# Redesigning a nanobody against a DUF4440 protein

The target is a DUF4440 domain-containing protein from Alphaproteobacteria: MDDDRVWSFEESLWTADAEHYRESIDDECLMVLPTPPFVMSGAQAIEAVASTPRWSSVELTERQVARPQEGLIVVAYRARAEKDGESYEAHCTSTYRWLAHEVWRVVQHQQTPPLTSTVG

The starting binder is a nanobody (VHH): EVQLVESGGGLVQPGGSLRLSCVGSGRISIILSVGWYRQAPGQEPEFLARISSRGNTKYADSVKGRFTISRDLAKSTVYLQMDYLKPEDTAVYYCNARLAGFGSEAWGQGTQVTVSS

Predicted starting complex, target first:
């Protein structure tokens, strides 16, 4: 998977629905997000997306791709997601593994929002 | 994790004022913004106002100039000041928080506002 397809795929995980997640998220996926339950399985992430109107758009900057071995892609980036004129920012990682011809799935994702006071 | 409780509703005469409160508890550090919605019987929910964690505000055109959203960070509370109330403002008022991560939301259970002559 070339870099342009990597970033299009990563963008899709911010904006797409649960059906897309079911096709994109590996059975062994683990995620860490700044919202309960904080540590979640791929199945829990799919369920969360199914009950959530998604971000309308996302901008990915500070983008880096590493390919530490065949069939493994690691990305790191800064995301700025938007919905209804409201923005959310985080520094993120994702890891993909190759399963078959033209089939890559997410095995890891993490979001780290900035350490800034937002309430109280 | 994130729990929201509304208060301050009640019966008021037309032209009167009320201030609603939305108190947040639990893991409130994940809240990106808090908004107010209302729903009258047989109607779809209506957006009224929203305040972001950075203090930026947005209002529906229908309430601009009459309603004011504000916050008290020390009390983890968001307020909706409602002035010049009309009978058509009668509804259950809900606060809503948008959360970090997937863009999910938390809702309070609502407070009744009745404007009656």

Residues are numbered sequentially along each chain, not by an antibody scheme. All structures and binding effects here are computed predictions, with no experimental measurements behind them.

The site on the target combines hydrophobic residues (L33, M40, A45, A48, V49), a proline-rich loop (P34, T35, P36, F38), the aromatics W55 and Y88, and a charged patch (K83, D84, E86). The binder approaches mainly through CDR1 and CDR3. Each round applies one or more swaps to the parent, the best design so far, and compares the two.

## Round 1: R98P

R98P, in CDR3, gives a large predicted loss. The parent's R98 forms salt bridges with target D84 and E86, despite lying near the positive K83. The variant has no reliable pose, plausibly because proline removes that charge pairing and constrains the backbone. R98 stays.

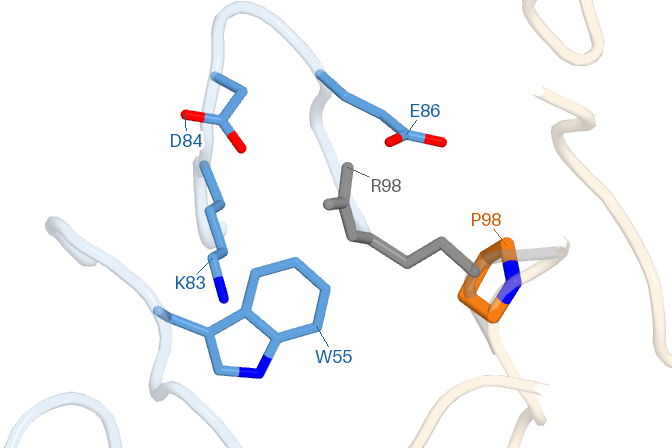
R98P overlaid on the parent's pose near target K83, D84 and E86, with the old side chain gray, the new one orange and target residues blue. Here and below, any dashes link polar atoms that lie close in one sampled model; only those that persist from model to model count as bonds in the text.

## Round 2: L32G

The CDR1 swap L32G is predicted to be deleterious. Binder L32 rests against target Y88, and glycine has no side chain to cover that ring. The model cannot place the variant with confidence, and leucine is kept.

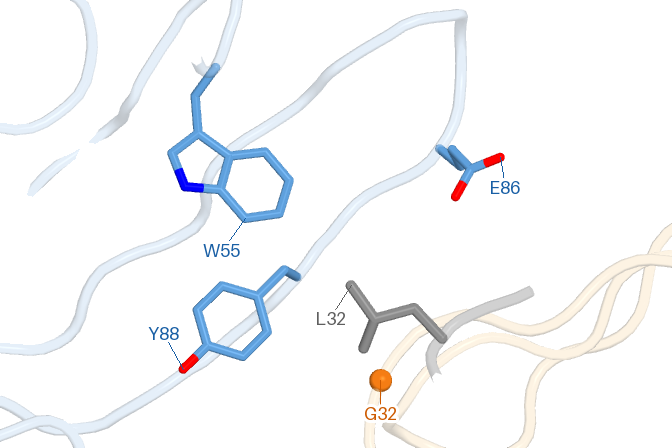
L32G near target W55, E86 and Y88.

## Round 3: A100P

With A100P in CDR3, the nanobody is expected to be a stronger binder. Proline keeps alanine's contacts with target P34 and Y88 and adds T35. Binder F102 also reaches target M31 and R54, while binder E105 gains a salt bridge to target K83. The ring may both fill space and hold the loop in a favorable shape. This variant becomes the parent.

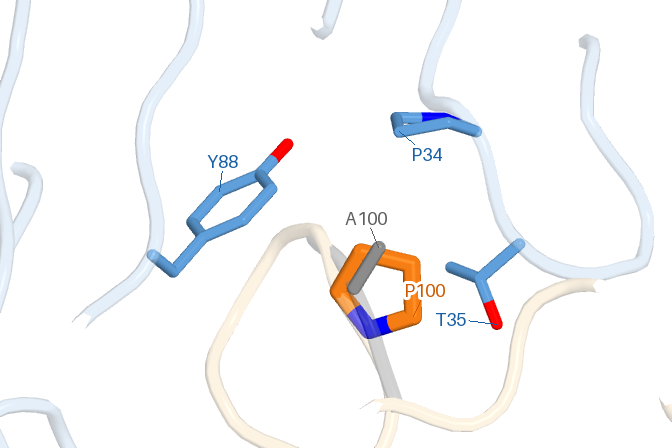
A100P beside target P34, T35 and Y88.

## Round 4: S104G

S104G, further along CDR3, is predicted to be highly damaging. Binder S104 lies against target T52, whereas the glycine variant has no dependable pose. Losing that contact and loosening the loop could both contribute. The parent is unchanged.

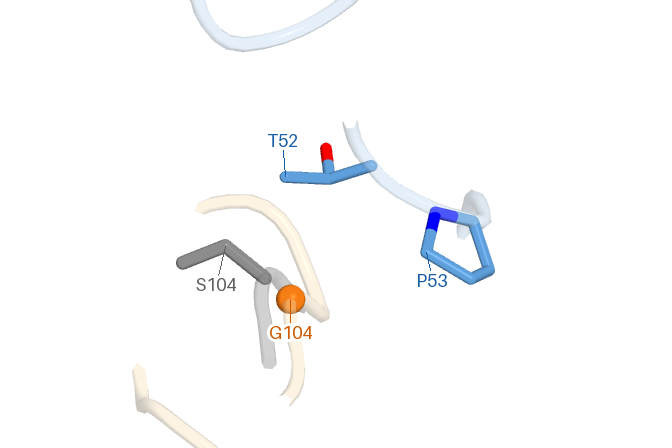
S104G near target T52 and P53.

## Round 5: R98W

For R98W, the predicted effect is negative. Tryptophan contacts target K83, D84 and E86 but cannot form arginine's salt bridges, and binder S33 loses its hydrogen bond to E86. New contacts, from binder V2 to target P36 and binder L32 to target W55, apparently do not compensate. Arginine remains.

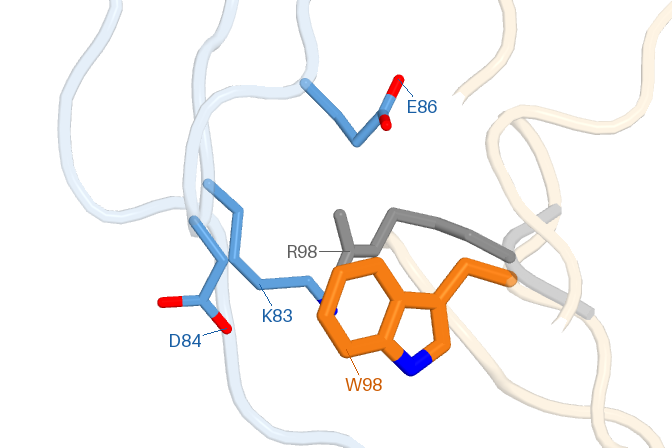
R98W against target K83, D84 and E86.

## Round 6: S29D, I30V and S52D

Combining S29D and I30V in CDR1 with S52D in CDR2 is predicted to be beneficial. Binder position 29 has no stable contact before or after. The smaller V30 trades target T35 for F38 while keeping P36, and D52 only grazes target E86. Binder R27 gains target P36, and binder S104 now hydrogen-bonds to target T52. No single swap can be credited, and all three carry forward.

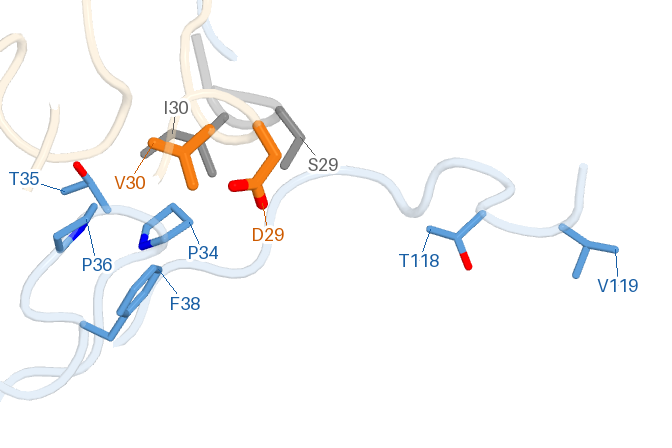
I30V and S29D near target P34, T35, P36 and F38.

## Round 7: R27Q, F102Y and S104T

Together, R27Q, F102Y and S104T are expected to make a much weaker binder. In the parent, R27 lies on target P36 and F38, F102 sits among the target's hydrophobic residues, and S104 hydrogen-bonds to target T52. The variant's placement is too uncertain to separate the three effects, and it is dropped.

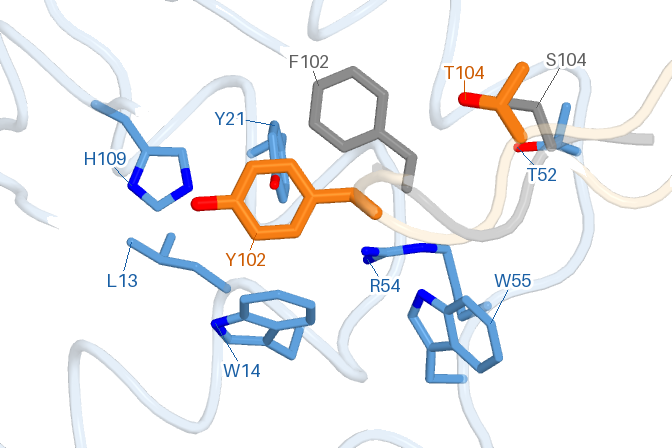
F102Y and S104T near target W14, Y21, T52, R54 and W55.

## Round 8: S33R

S33R, in CDR1, brings a steep predicted loss. Binder S33 hydrogen-bonds to target E86. Arginine could in principle pair with that acid, but no convincing pose emerges, perhaps because the long side chain does not fit. Serine is retained.

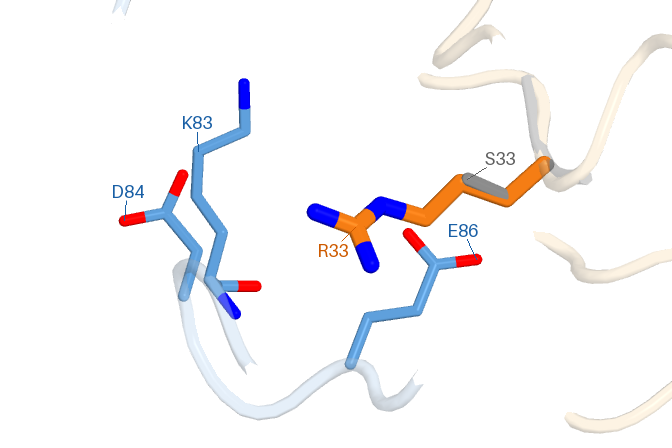
S33R overlaid on the parent's pose near target K83, D84 and E86.

## Round 9: S33N

S33N is predicted to be strongly deleterious. Asparagine can donate hydrogen bonds, yet this variant also lacks a trustworthy pose. Taken with S33R, this suggests that the bond to target E86 depends on serine's small size and short reach, so S33 stays.

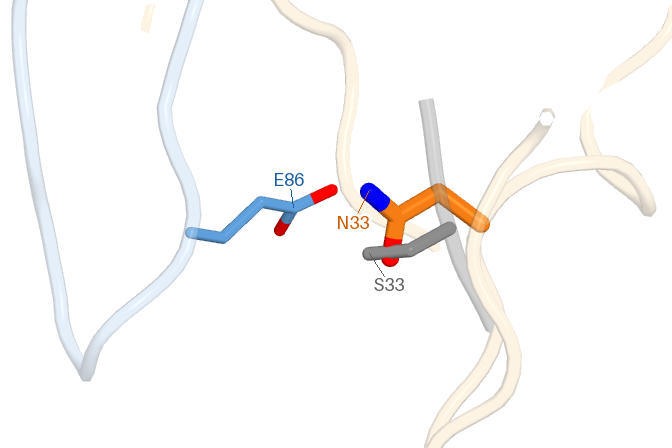
S33N overlaid on the parent's pose beside target E86.

## Round 10: F102E

The predicted effect of F102E, in CDR3, is sharply negative. Binder F102 fills a pocket formed by target Y21, M31, L33, M40, A45, A48 and V49, while its backbone hydrogen-bonds to R54 and W55. Burying a charge there would likely be costly, and the variant finds no settled pose. Phenylalanine is kept.

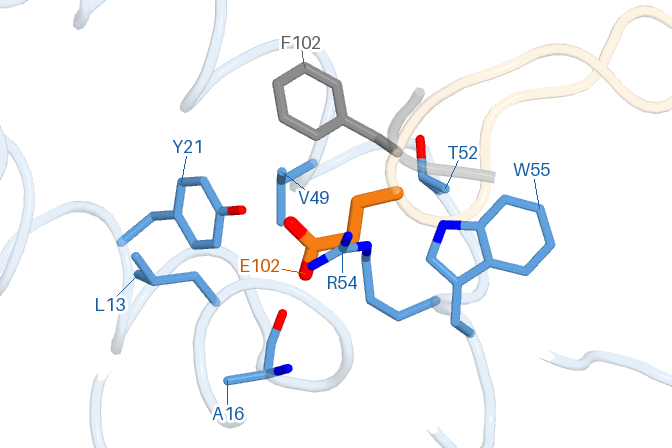
F102E overlaid on the parent's pose near target Y21, V49, R54 and W55.

## Round 11: D29S, L32G and P100S

The combination of D29S, L32G and P100S is predicted to be very damaging. Binder D29 has no lasting contact, but L32 and P100 both lean on target Y88, and P100 also meets P34 and T35. Trimming both may leave that surface uncovered, though without a reliable pose the blame cannot be divided. The parent stands.

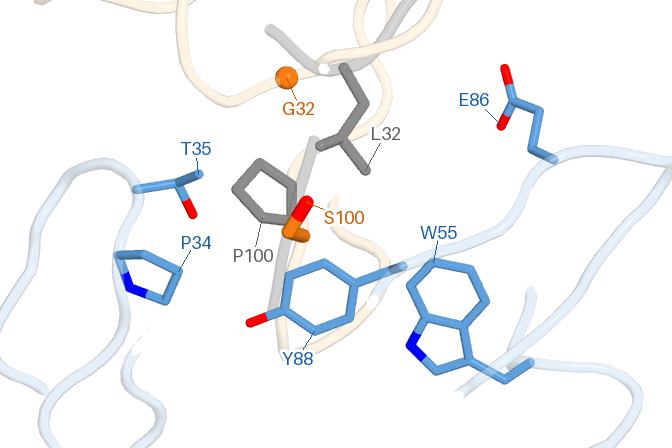
P100S and L32G near target P34, T35 and Y88.

## Round 12: S104Q

S104Q yields a predicted gain. Serine's hydrogen bond to target T52 gives way to light contacts with target L33, T35, M40, A48 and T52. Glutamine may help cover the rim of the hydrophobic pocket, although such faint contacts do not fully explain the result. Q104 enters the parent.

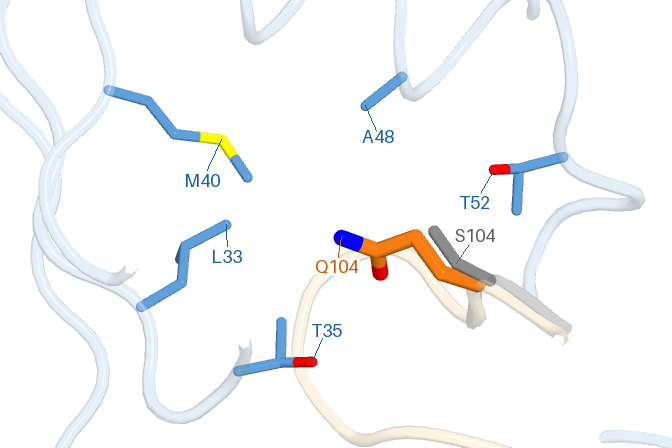
S104Q among target L33, T35, M40, A48 and T52.

## Round 13: G103D

The CDR3 swap G103D is expected to give a far weaker binder. Glycine's backbone hydrogen-bonds to target K83, whereas aspartate forms a salt bridge with it and presses against target R54 and W55. However, binder R98 loses its salt bridge to target D84, and binder F102 its backbone bond to W55. Making room for a side chain seems to disturb the neighbors, and G103 stays.

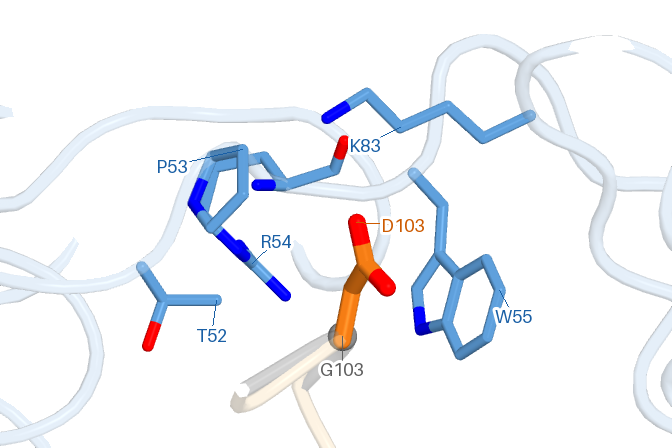
G103D beside target R54, W55 and K83.

## Round 14: D29S, V30I and Q104A

D29S, V30I and Q104A are jointly predicted to be deleterious. Binder S29 picks up target F38, while position 30 shifts from F38 to P113. A104 retains only a glancing contact with target T52. Reduced coverage of the pocket rim may matter, but this round does not isolate it. None of the swaps is kept.

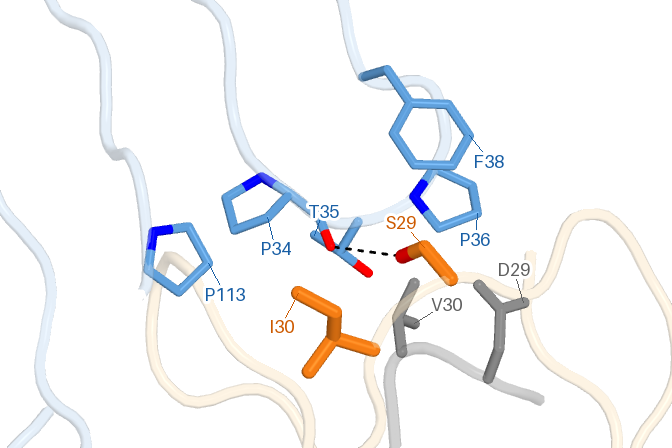
V30I and D29S near target P36, F38 and P113.

## Round 15: R50K

For R50K, in CDR2, the predicted effect is negative. Arginine just brushes target E86, and lysine forms a salt bridge with it. Meanwhile target K83 loses its bonds to the backbone of binder G103 and the side chain of binder E105. The new pairing apparently costs more than it brings, so R50 remains.

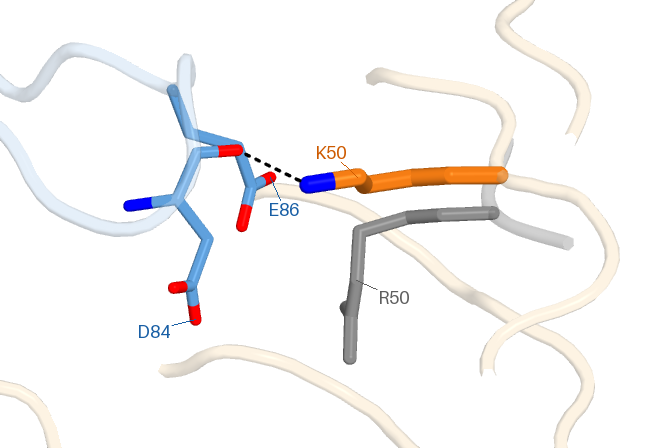
R50K near target D84 and E86.

## Round 16: R98S, P100M and G101R

Applying R98S, P100M and G101R to CDR3 produces a major predicted loss. The swaps remove the charge that pairs with target D84 and E86, the ring against target P34, T35 and Y88, and a glycine whose backbone bonds to target W55 and Q111. Any of these could explain the lack of a credible pose, and the variant is set aside.

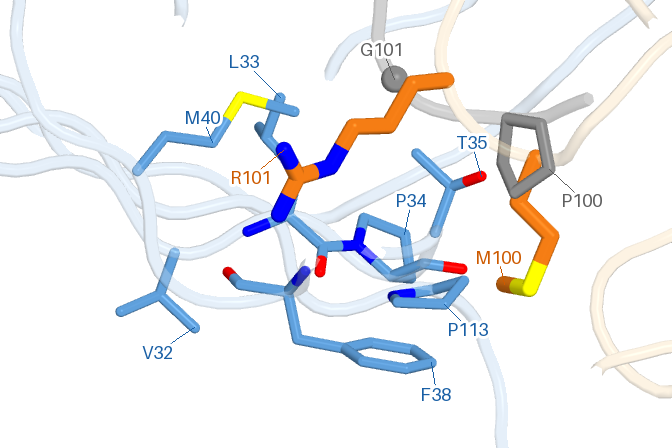
P100M and G101R overlaid on the parent's pose near target L33, P34, T35 and M40.

## Round 17: F102Y

On its own, F102Y is predicted to be severely damaging. Tyrosine still touches target L33, M40, A48 and V49, but loses Y21, M31, A45 and the backbone bond to W55. Its hydroxyl probably keeps the ring from seating fully in the nonpolar pocket, which may also have contributed in round 7. F102 is retained.

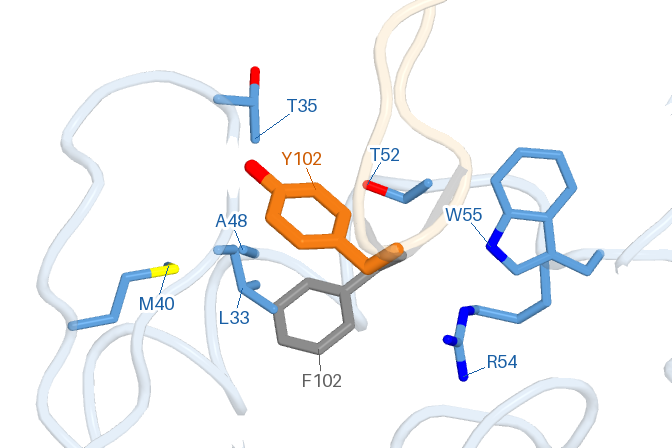
F102Y among target L33, M40, A48, R54 and W55.

## Round 18: G103E

G103E is expected to be a much weaker binder. Glutamate could reach toward target K83, which glycine binds through its backbone, but the model finds no secure pose. As with aspartate, added bulk, charge or lost backbone freedom may be responsible. The parent keeps glycine.

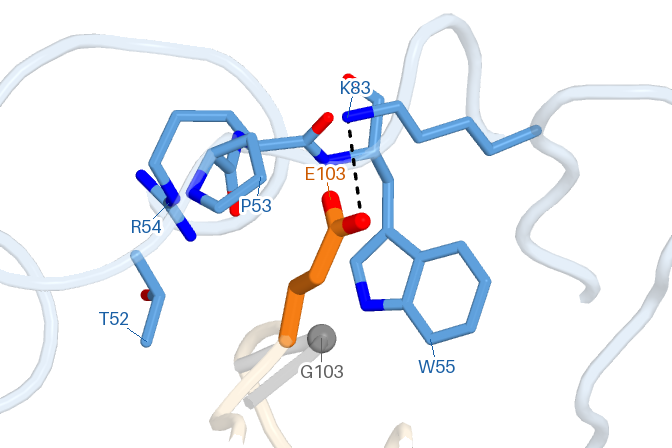
G103E near target R54, W55 and K83.

## Round 19: V30E, L99F and Q104L

The set V30E, L99F and Q104L gives a predicted loss. Binder position 30 moves from target F38 to P36, and binder R27 also leaves F38. Like leucine before it, F99 only skims target T35 and W55, while L104 makes firmer contact with target A48 and T52. Uncovering F38 may outweigh that packing, but the swaps cannot be judged separately, and all are discarded.

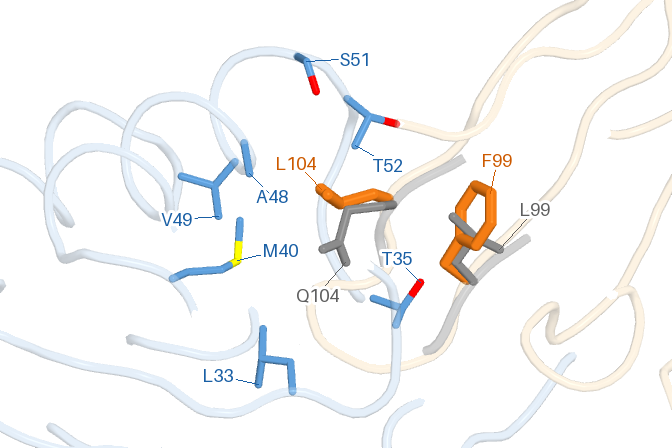
Q104L and L99F near target T35, M40, A48 and T52.

## The final design

The best design is the round 12 variant, carrying S29D, I30V, S52D, A100P and S104Q: EVQLVESGGGLVQPGGSLRLSCVGSGRIDVILSVGWYRQAPGQEPEFLARIDSRGNTKYADSVKGRFTISRDLAKSTVYLQMDYLKPEDTAVYYCNARLPGFGQEAWGQGTQVTVSS

It is expected to be a much stronger binder than the starting nanobody, and its interface is modelled with confidence.

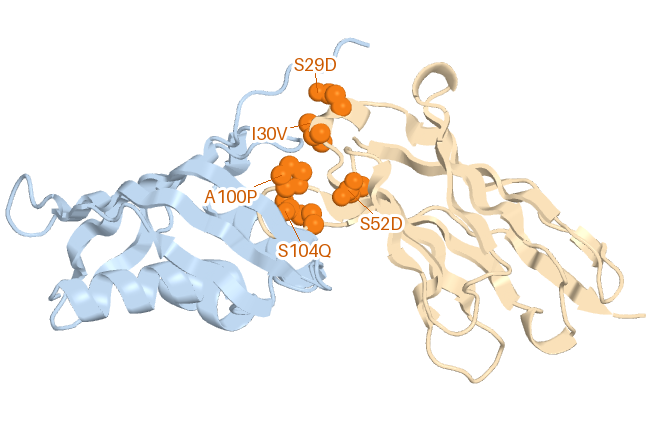
The final complex, with the target pale blue, the binder pale orange and side chains that differ from the start as orange spheres.

## What this target wants from a binder

The predictions favor a CDR3 anchored by phenylalanine at 102 in the hydrophobic pocket, with no added hydroxyl or charge. Around it, they favor proline at 100 against target P34, T35 and Y88, and glutamine at 104 over serine or glycine. The flanking glycines bond through their backbones: acidic side chains at 103 fare badly, while 101 was changed only alongside other swaps.

At the charged patch, the models prefer binder R98 paired with target D84 and E86, and a small serine at 33 bonded to E86. Binder E105 pairs with target K83, and binder K58 bonds to the backbone of target D84. In CDR1, leucine at 32 covers target Y88, while R27 and V30 lie on the proline-rich loop.

The predictions argue against trimming 32 or 104 to glycine, enlarging 33, or replacing R98 with an uncharged residue. They also caution against adding a salt bridge at the expense of existing bonds, as G103D and R50K both do.